The target is cofilin, non-muscle isoform: MKVRKSSTPEEVKKRKKAVLFCLGEGKKNIILEDGKYILVCDVGQTVDEPYATFVKMLPDKDCRYALYDATYETKESKKEDLVFIFWAPECAPLKSKMIYASSKDAIKKKLTGIKHELQANCYEEVKDRCTLAEKLGGSAVISLEGKPL

The starting minibinder: GEDEEERAKLRRMFRMFIDAMELFRKTGDKSVLKNFQRKLQEVIKDIRNSEIKEELQEMYEFLKEYIKNQ

In silico complex, binder last:
Amino acid sequence: MKVRKSSTPEEVKKRKKAVLFCLGEGKKNIILEDGKYILVCDVGQTVDEPYATFVKMLPDKDCRYALYDATYETKESKKEDLVFIFWAPECAPLKSKMIYASSKDAIKKKLTGIKHELQANCYEEVKDRCTLAEKLGGSAVISLEGKPL
Amino acid sequence: GEDEEERAKLRRMFRMFIDAMELFRKTGDKSVLKNFQRKLQEVIKDIRNSEIKEELQEMYEFLKEYIKNQ
């Protein structure tokens, strides 16, 4: 599955803005979570606030990994960076948190183009657009997803 | 209360677990994990809430098995 940009009209329609990964059956492998994604083509159409929409997909009682394709600006340029998110909320079972924590580096090695990593243990640590901006470039970031900070 | 303080300690120990795992993966040095395991065992001795103690012991056993398989 592609998370990054595509070159044909059909590939552009399938390009993902955000995806979630979860543990598969038997807790042996990490799989792409079915039905949990945002399409690039939906941003500005049916999805007005893609980061807020992404945060709402995170379950309050279970862990996830996620990839979010952030579009942002600095004074110098417009940038697009792939962000890896490790979601390990307080209310998730401890065993699940430990399995995800110990598997994180293995899944990151299978994913190309990750530029930034964000770990969050509660919605307060991830929902604020300023938190994402800090990871992307700190005070140099002046807009996120086309909207000023 | 005491349960809130011990829950906070559980949260801190999990953050340390993450840090130890990350450092081990970067360096290959098992002593990072074993040092954390010793600290975890000392923390468990002082926990009075039985549910929190059980969760920390689960972390200890997970870590023991993880180290064995490395």
């Amino acid at each position: 599955m592609k998370v990054r940009k595509s070159s044909t009209p059909e590939e552009v329609k399938k390009r993902k803005k955000a995806v979630l990964f979860c543990l598969g059956e038997g807790k042996k492998n990490i799989i792409l979570e079915d039905g949990k994604y945002i399409l690039v083509c939906d941003v500005g159409q049916t999805v007005d606030e893609p980061y807020a929409t992404f945060v709402k997909m995170l379950p309050d009682k279970d862990c996830r990994y996620a990839l979010y394709d952030a579009t942002y600006e600095t004074k110098e340029s417009k940038k697009e960076d792939l962000v890896f998110i490790f979601w390990a909320p307080e209310c998730a079972p401890l065993k699940s948190k430990m399995i995800y924590a110990s598997s994180k580096d293995a899944i990151k090695k299978k994913l190309t183009g990750i530029k930034h990593e964000l770990q969050a243990n509660c919605y307060e640590e991830v929902k604020d657009r300023c938190t994402l901006a800090e990871k992307l470039g700190g005070s140099a970031v002046i807009s996120l997803e086309g909207k000023p900070l | 209360g005491e349960d809130e303080e011990e829950r906070a300690k559980l949260r801190r120990m999990f953050r340390m677990f993450i840090d130890a795992m990350e450092l081990f993966r970067k360096t290959g040095d098992k002593s990072v994990l074993k040092n954390f395991q010793r600290k975890l065992q000392e923390v468990i001795k002082d926990i009075r809430n039985s549910e929190i103690k059980e969760e920390l012991q689960e972390m200890y056993e997970f870590l023991k098995e993880y180290i064995k398989n490395q």

The structures and binding effects here are model predictions, and experiments might show something different.

Our first design carried F17Y/E55Q/F62K/Y66W. In the starting binder, F17 lay against cofilin's M98 and A101, F62 against its M98 and I99, and Y66 against its S102, while E55 grazed its L94. The predicted effect on binding was strongly negative. No reliable complex emerged, so we can only suspect that a charged lysine suited the nonpolar M98 and I99 poorly. The starting sequence remained the working design.

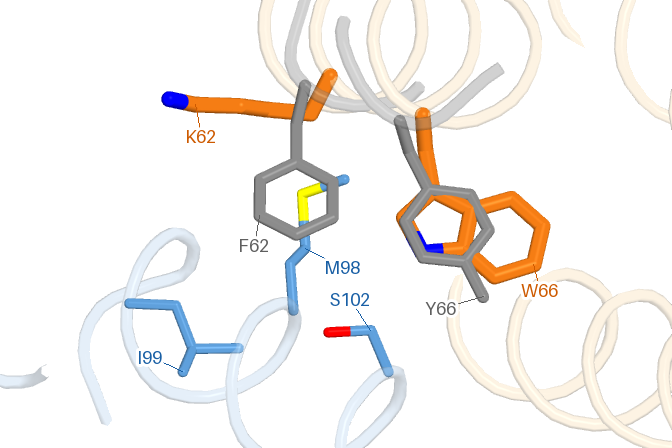
F62K/Y66W beside target M98, I99 and S102, with old side chains in gray, new ones in orange and target residues in blue. Each close-up shows one of several predicted models, with close polar atoms joined by dashes; only those that persist from model to model count as bonds in the text.

Next came I18V, in the binder's first helix, where isoleucine only brushed target F86, A101 and Q119. In silico, affinity improved greatly over the working design. Valine settled against F86, and binder F14 traded target M98 for A88. Losing a single carbon may have let the helix seat better. I18V was carried forward.

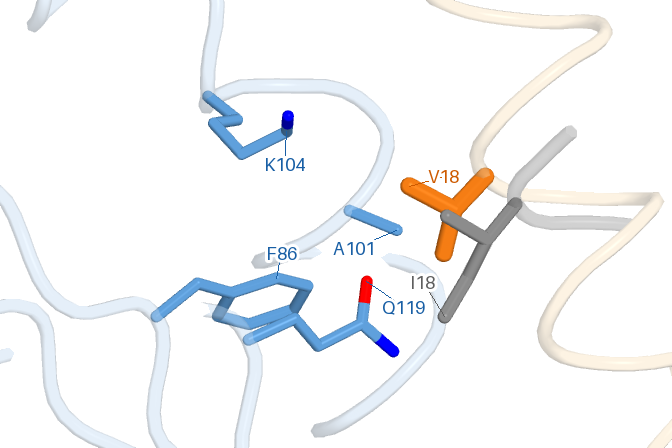
I18V with target F86, A101, K104 and Q119.

Now consider F14H. This phenylalanine rested on cofilin's A88, K97 and A101. The modelled effect on binding was severely detrimental. Histidine kept K97 and reached target L94, but left both alanines. Binder R15 also lost its salt bridge to target E125, although binder R25 gained one to D105. A smaller, more polar ring probably covered this nonpolar patch less well.

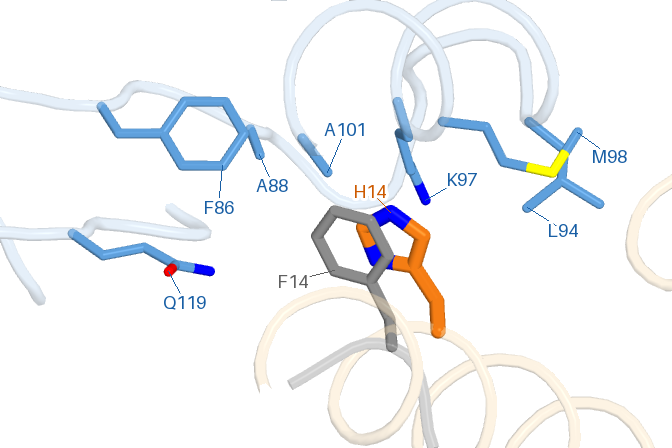
F14H among target residues including A88, L94, K97 and A101.

M59W took us to the third helix, where methionine sat against target L94 and M98. The prediction put its effect on binding as unfavorable. Tryptophan touched the same residues, so the contacts did not explain the loss. Perhaps a rigid, bulky ring fitted less comfortably than a flexible chain.

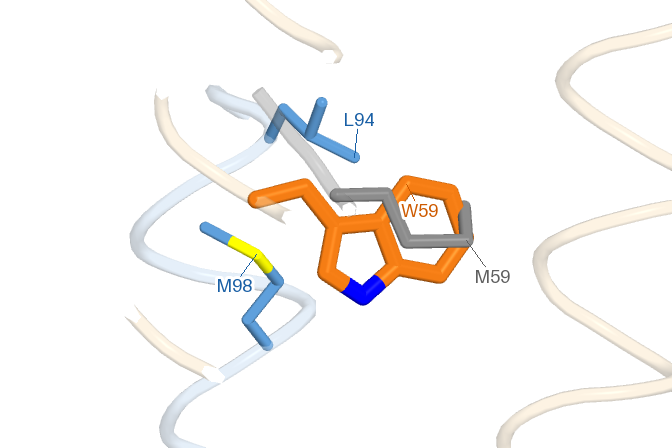
M59W beside target L94 and M98.

Then we had F14T/E22D/E58D/F62Q. Binder F14 covered target A88, K97 and A101, and F62 covered target M98, I99 and S102. Binder E22 formed a salt bridge with cofilin's K104, close to its like-charged E117, and E58 skimmed its M98. After these mutations, predicted affinity was far lower. The binder could not be placed with confidence. Exchanging both aromatic rings for polar side chains plausibly removed important packing, though no single mutation could be blamed.

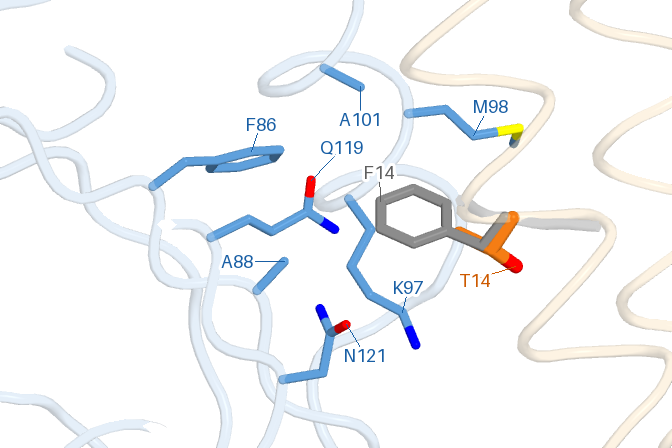
F14T, with the variant laid onto the earlier design's pose, near target residues including A88, K97 and A101.

F14Y/F17W/V18L/E22Y enlarged side chains along the first helix. There, F14 met target A88, K97 and A101, F17 met target M98 and A101, V18 met target F86, and E22 paired with target K104. The computed effect on binding was strongly negative. There was no trustworthy arrangement to inspect, but the added bulk may have crowded a closely fitting face.

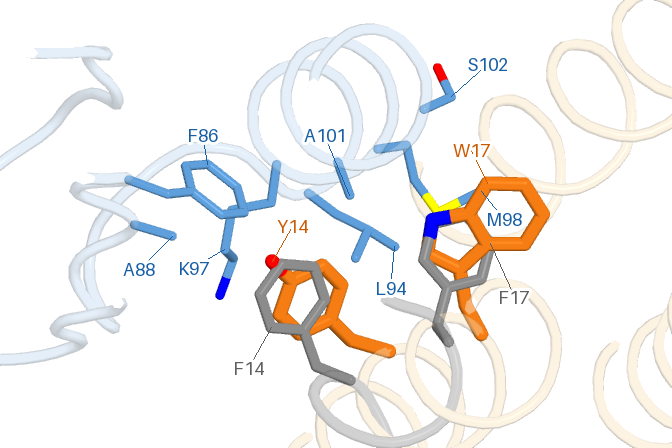
F14Y/F17W near target residues including A88, K97, M98 and A101.

What about M21L/E22Y/E55D/F62Y? Binder M21 touched cofilin's S102, E22 paired with its K104, E55 grazed its L94, and F62 lay across its M98, I99 and S102. In silico, affinity was about on par with the working design, which stayed. Y62 kept M98 and I99, added target K95 and hydrogen-bonded to S102. Binder L21, D55 and E58 gained packing on target A101, L94 and M98, respectively. But the salt bridges to target K104 and E125 disappeared, so gains and losses may have cancelled.

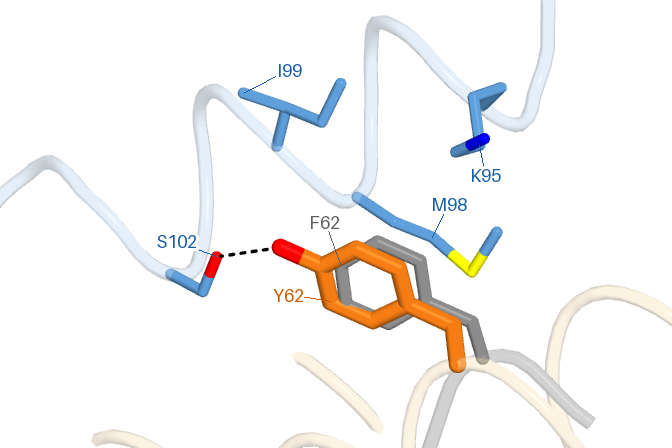
F62Y with target K95, M98, I99 and S102.

Another design combined F14H/R15K/R25Q/E58S. Beforehand, F14 sat on target A88, K97 and A101, and R15 hydrogen-bonded to target N121 and paired with E125. Binder R25 leaned on target D105, and E58 just reached target M98. The predicted effect on binding was detrimental. Histidine again left the alanines for target L94, and K15 held no lasting contact. Q25 gained hydrogen bonds to the target backbone at S102 and D105, apparently too little to compensate.

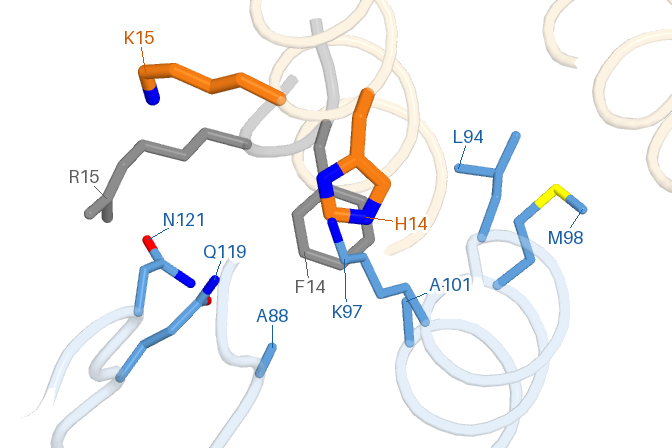
F14H/R15K near target residues including A88, L94, K97 and N121.

R25H changed only the arginine that leaned on target D105. The calculation gave its effect on binding as favorable. Histidine kept D105 and added target S102, suggesting that a compact ring fitted against this target helix better than a long, flexible chain. R25H joined I18V in the working design.

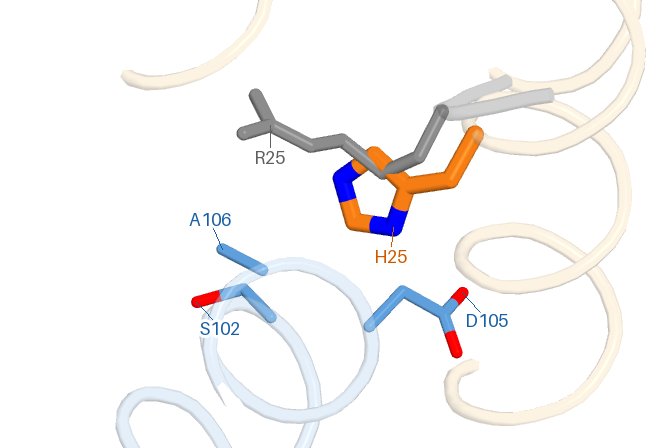
R25H beside target S102, D105 and A106.

E55Q then appeared by itself, at the glutamate that grazed target L94. After this mutation, expected affinity was about the same, and it was not kept. Glutamine made equally faint contact, so the charge here seemed to matter little.

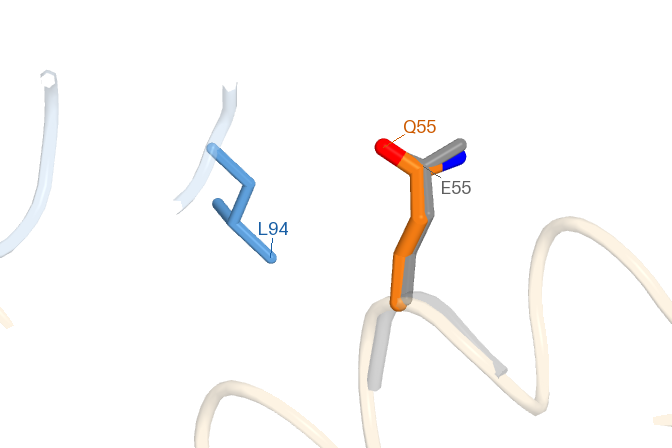
E55Q beside target L94.

Take R11E/E55P/F62N/Y66R next. Binder R11 formed a salt bridge with cofilin's E90, E55 brushed its L94, F62 covered its M98, I99 and S102, and Y66 also touched S102. The modelled effect on binding was negative. E11 found a salt bridge to target K97 but faced the like-charged E90, and N62 retained only M98. P55 packed against L94 and R66 hydrogen-bonded to S102, yet repulsion and lost aromatic packing may have outweighed those gains.

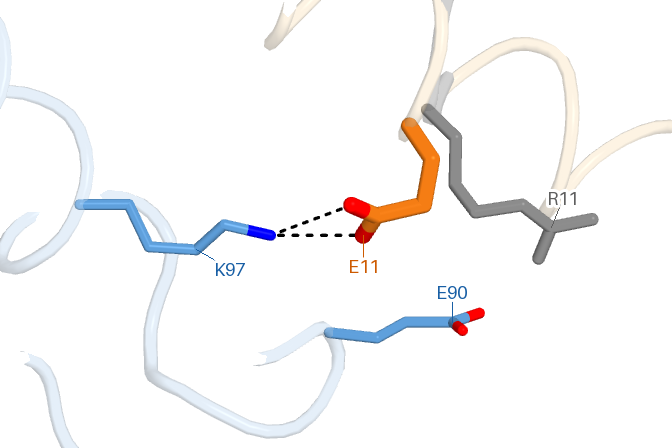
R11E with target E90 and K97.

Q41A fell in the binder's second helix, where glutamine had no lasting contact with cofilin. In silico, affinity was roughly level with the working design. Alanine found no partner either, and the mutation was set aside.

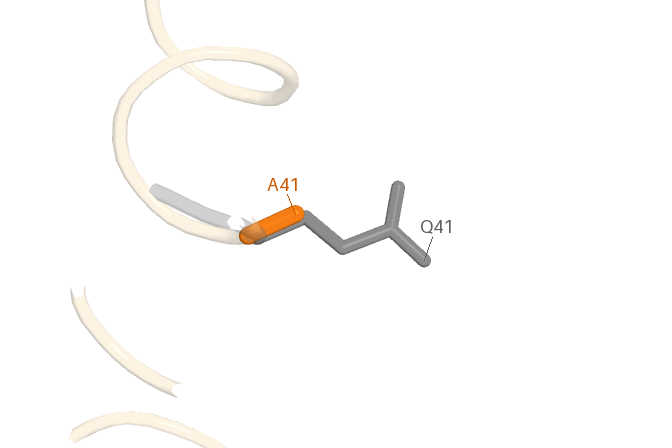
Q41A, with no target residue close enough to draw.

N69R altered an asparagine near the end of the third helix, also without a steady target partner. Its predicted effect on binding was essentially neutral. The longer arginine still did not engage cofilin, and the working design stood.

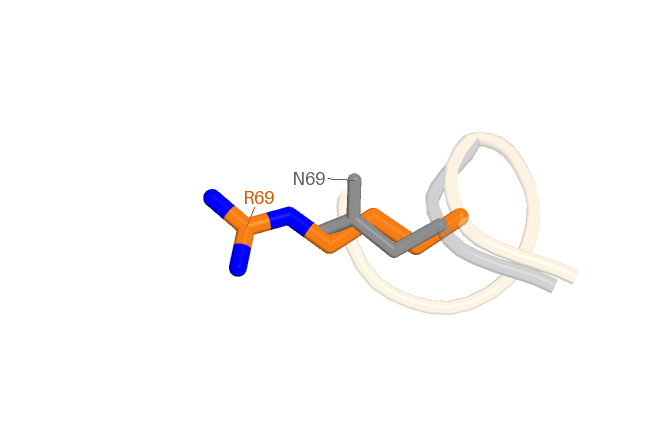
N69R, with no target residue near enough to show.

E5R reversed a charge early in the first helix, where glutamate lay outside the interface. The prediction showed practically no effect on binding. Arginine stayed off the target too, which probably explained the indifference, and it was not retained.

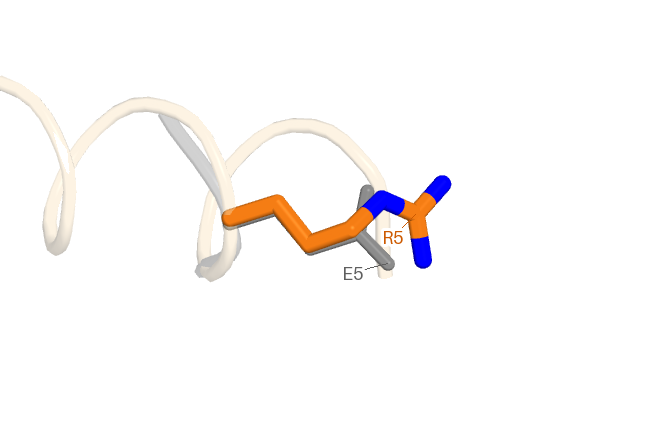
E5R, with no target residue within drawing range.

With E58P, we returned to a glutamate that lightly touched target K95 and M98. After this mutation, computed affinity was lower. Proline only grazed M98. So little contact was lost that the likelier cause was the backbone, since proline lacks the amide hydrogen a helix uses and can bend it.

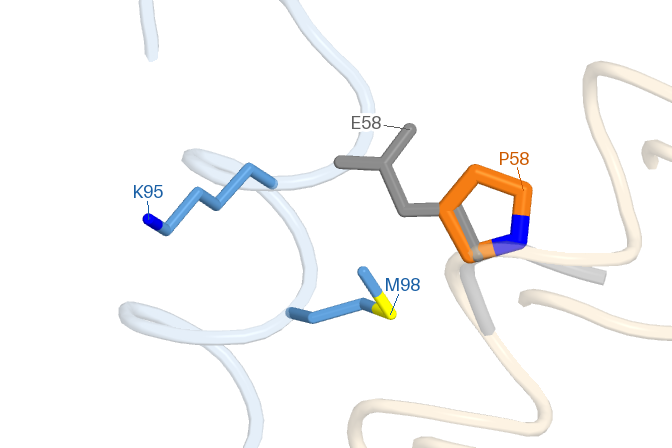
E58P beside target K95 and M98.

Then came R7T/E22K/M59L/F62T. Binder R7 skimmed cofilin's E90, E22 paired with its K104, M59 lay on its L94 and M98, and F62 covered its M98, I99 and S102. The predicted effect on binding was strongly negative. Without a dependable complex, the reasons remained guesses: lysine could have repelled K104, and threonine offered far less nonpolar surface than phenylalanine.

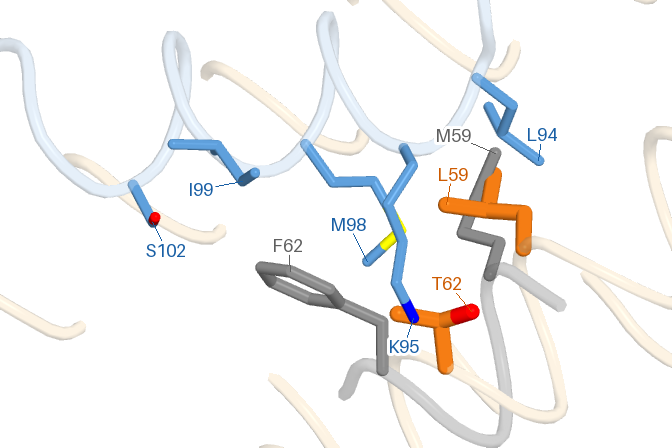
M59L/F62T with target L94, K95, M98, I99 and S102.

Now consider E22D/K39R/E55Q/E58L. Binder E22 packed and paired with target K104, near E117, while binder K39 had no stable partner. E55 brushed target L94, and E58 brushed target K95 and M98. In silico, affinity improved over the working design. D22 kept the salt bridge, still near E117, and R39 remained unengaged. Q55 now rested on L94, and L58 on L94 and M98, although binder F14 lost target A101. Leucine extending the nonpolar contact was an attractive explanation, especially as E55Q alone had been neutral, but no design isolated it. All four mutations were carried forward.

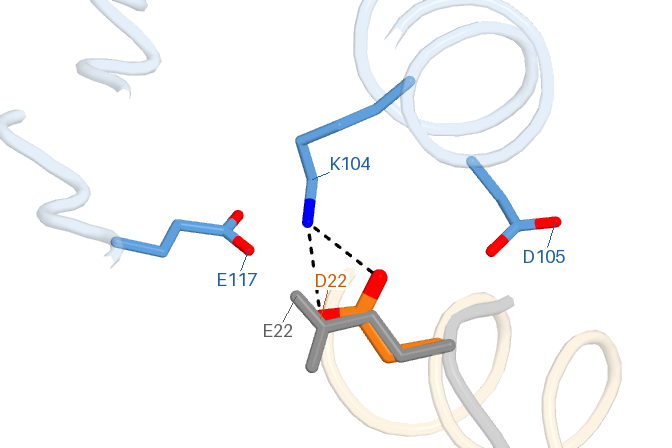
E22D with target K104, D105 and E117.

S31R changed a second-helix serine that held no contact with cofilin. The modelled effect on binding was about neutral. Arginine gained no steady partner, and the working design was unchanged.

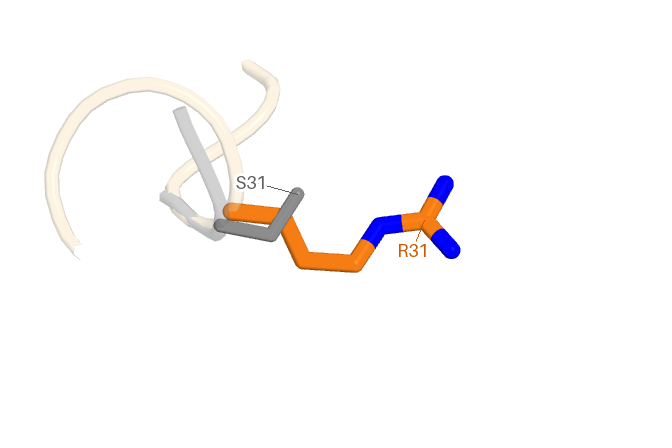
S31R, with no target residue close enough to appear.

The best design overall therefore carried I18V/E22D/R25H/K39R/E55Q/E58L and was predicted to bind far better than the start. Its sequence: GEDEEERAKLRRMFRMFVDAMDLFHKTGDKSVLKNFQRRLQEVIKDIRNSEIKEQLQLMYEFLKEYIKNQ

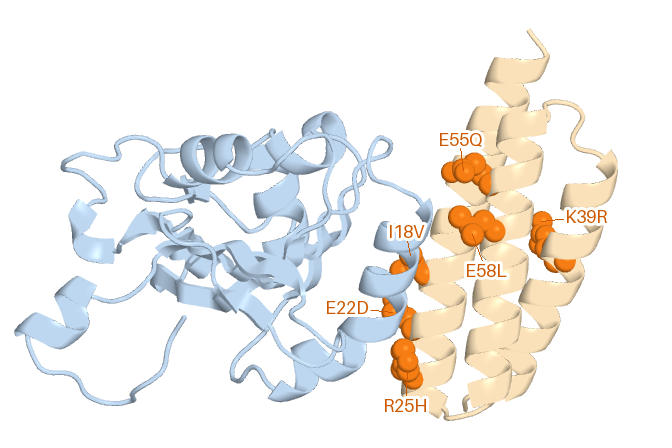
The whole final complex, with the target in pale blue, the binder in pale orange and side chains that differ from the start as orange spheres.

So what did cofilin want from a binder? The predictions favored nonpolar coverage of its helical surface around L94, M98, I99 and A101, supplied by binder F17, L58, M59 and F62, with F14 against target A88 and K97. Phenylalanine did best at binder position 14. At 62, a design with tyrosine held level, whereas every design lacking the ring fell, always alongside other mutations. Fit appeared to count for more than size, with valine preferred to isoleucine at 18, histidine to arginine at 25, and methionine to tryptophan at 59.

Around that core, the favored designs kept binder M21 and Y66 on target S102, and they kept complementary charges: arginines at 11 and 15 for target E90 and E125, and an acid at 22 for target K104. The predictions argued against histidine at 14 and proline at 58 and, less directly, against crowding the first helix or reversing those paired charges. Single mutations away from the interface, at binder positions 5, 31, 41 and 69, made little predicted difference.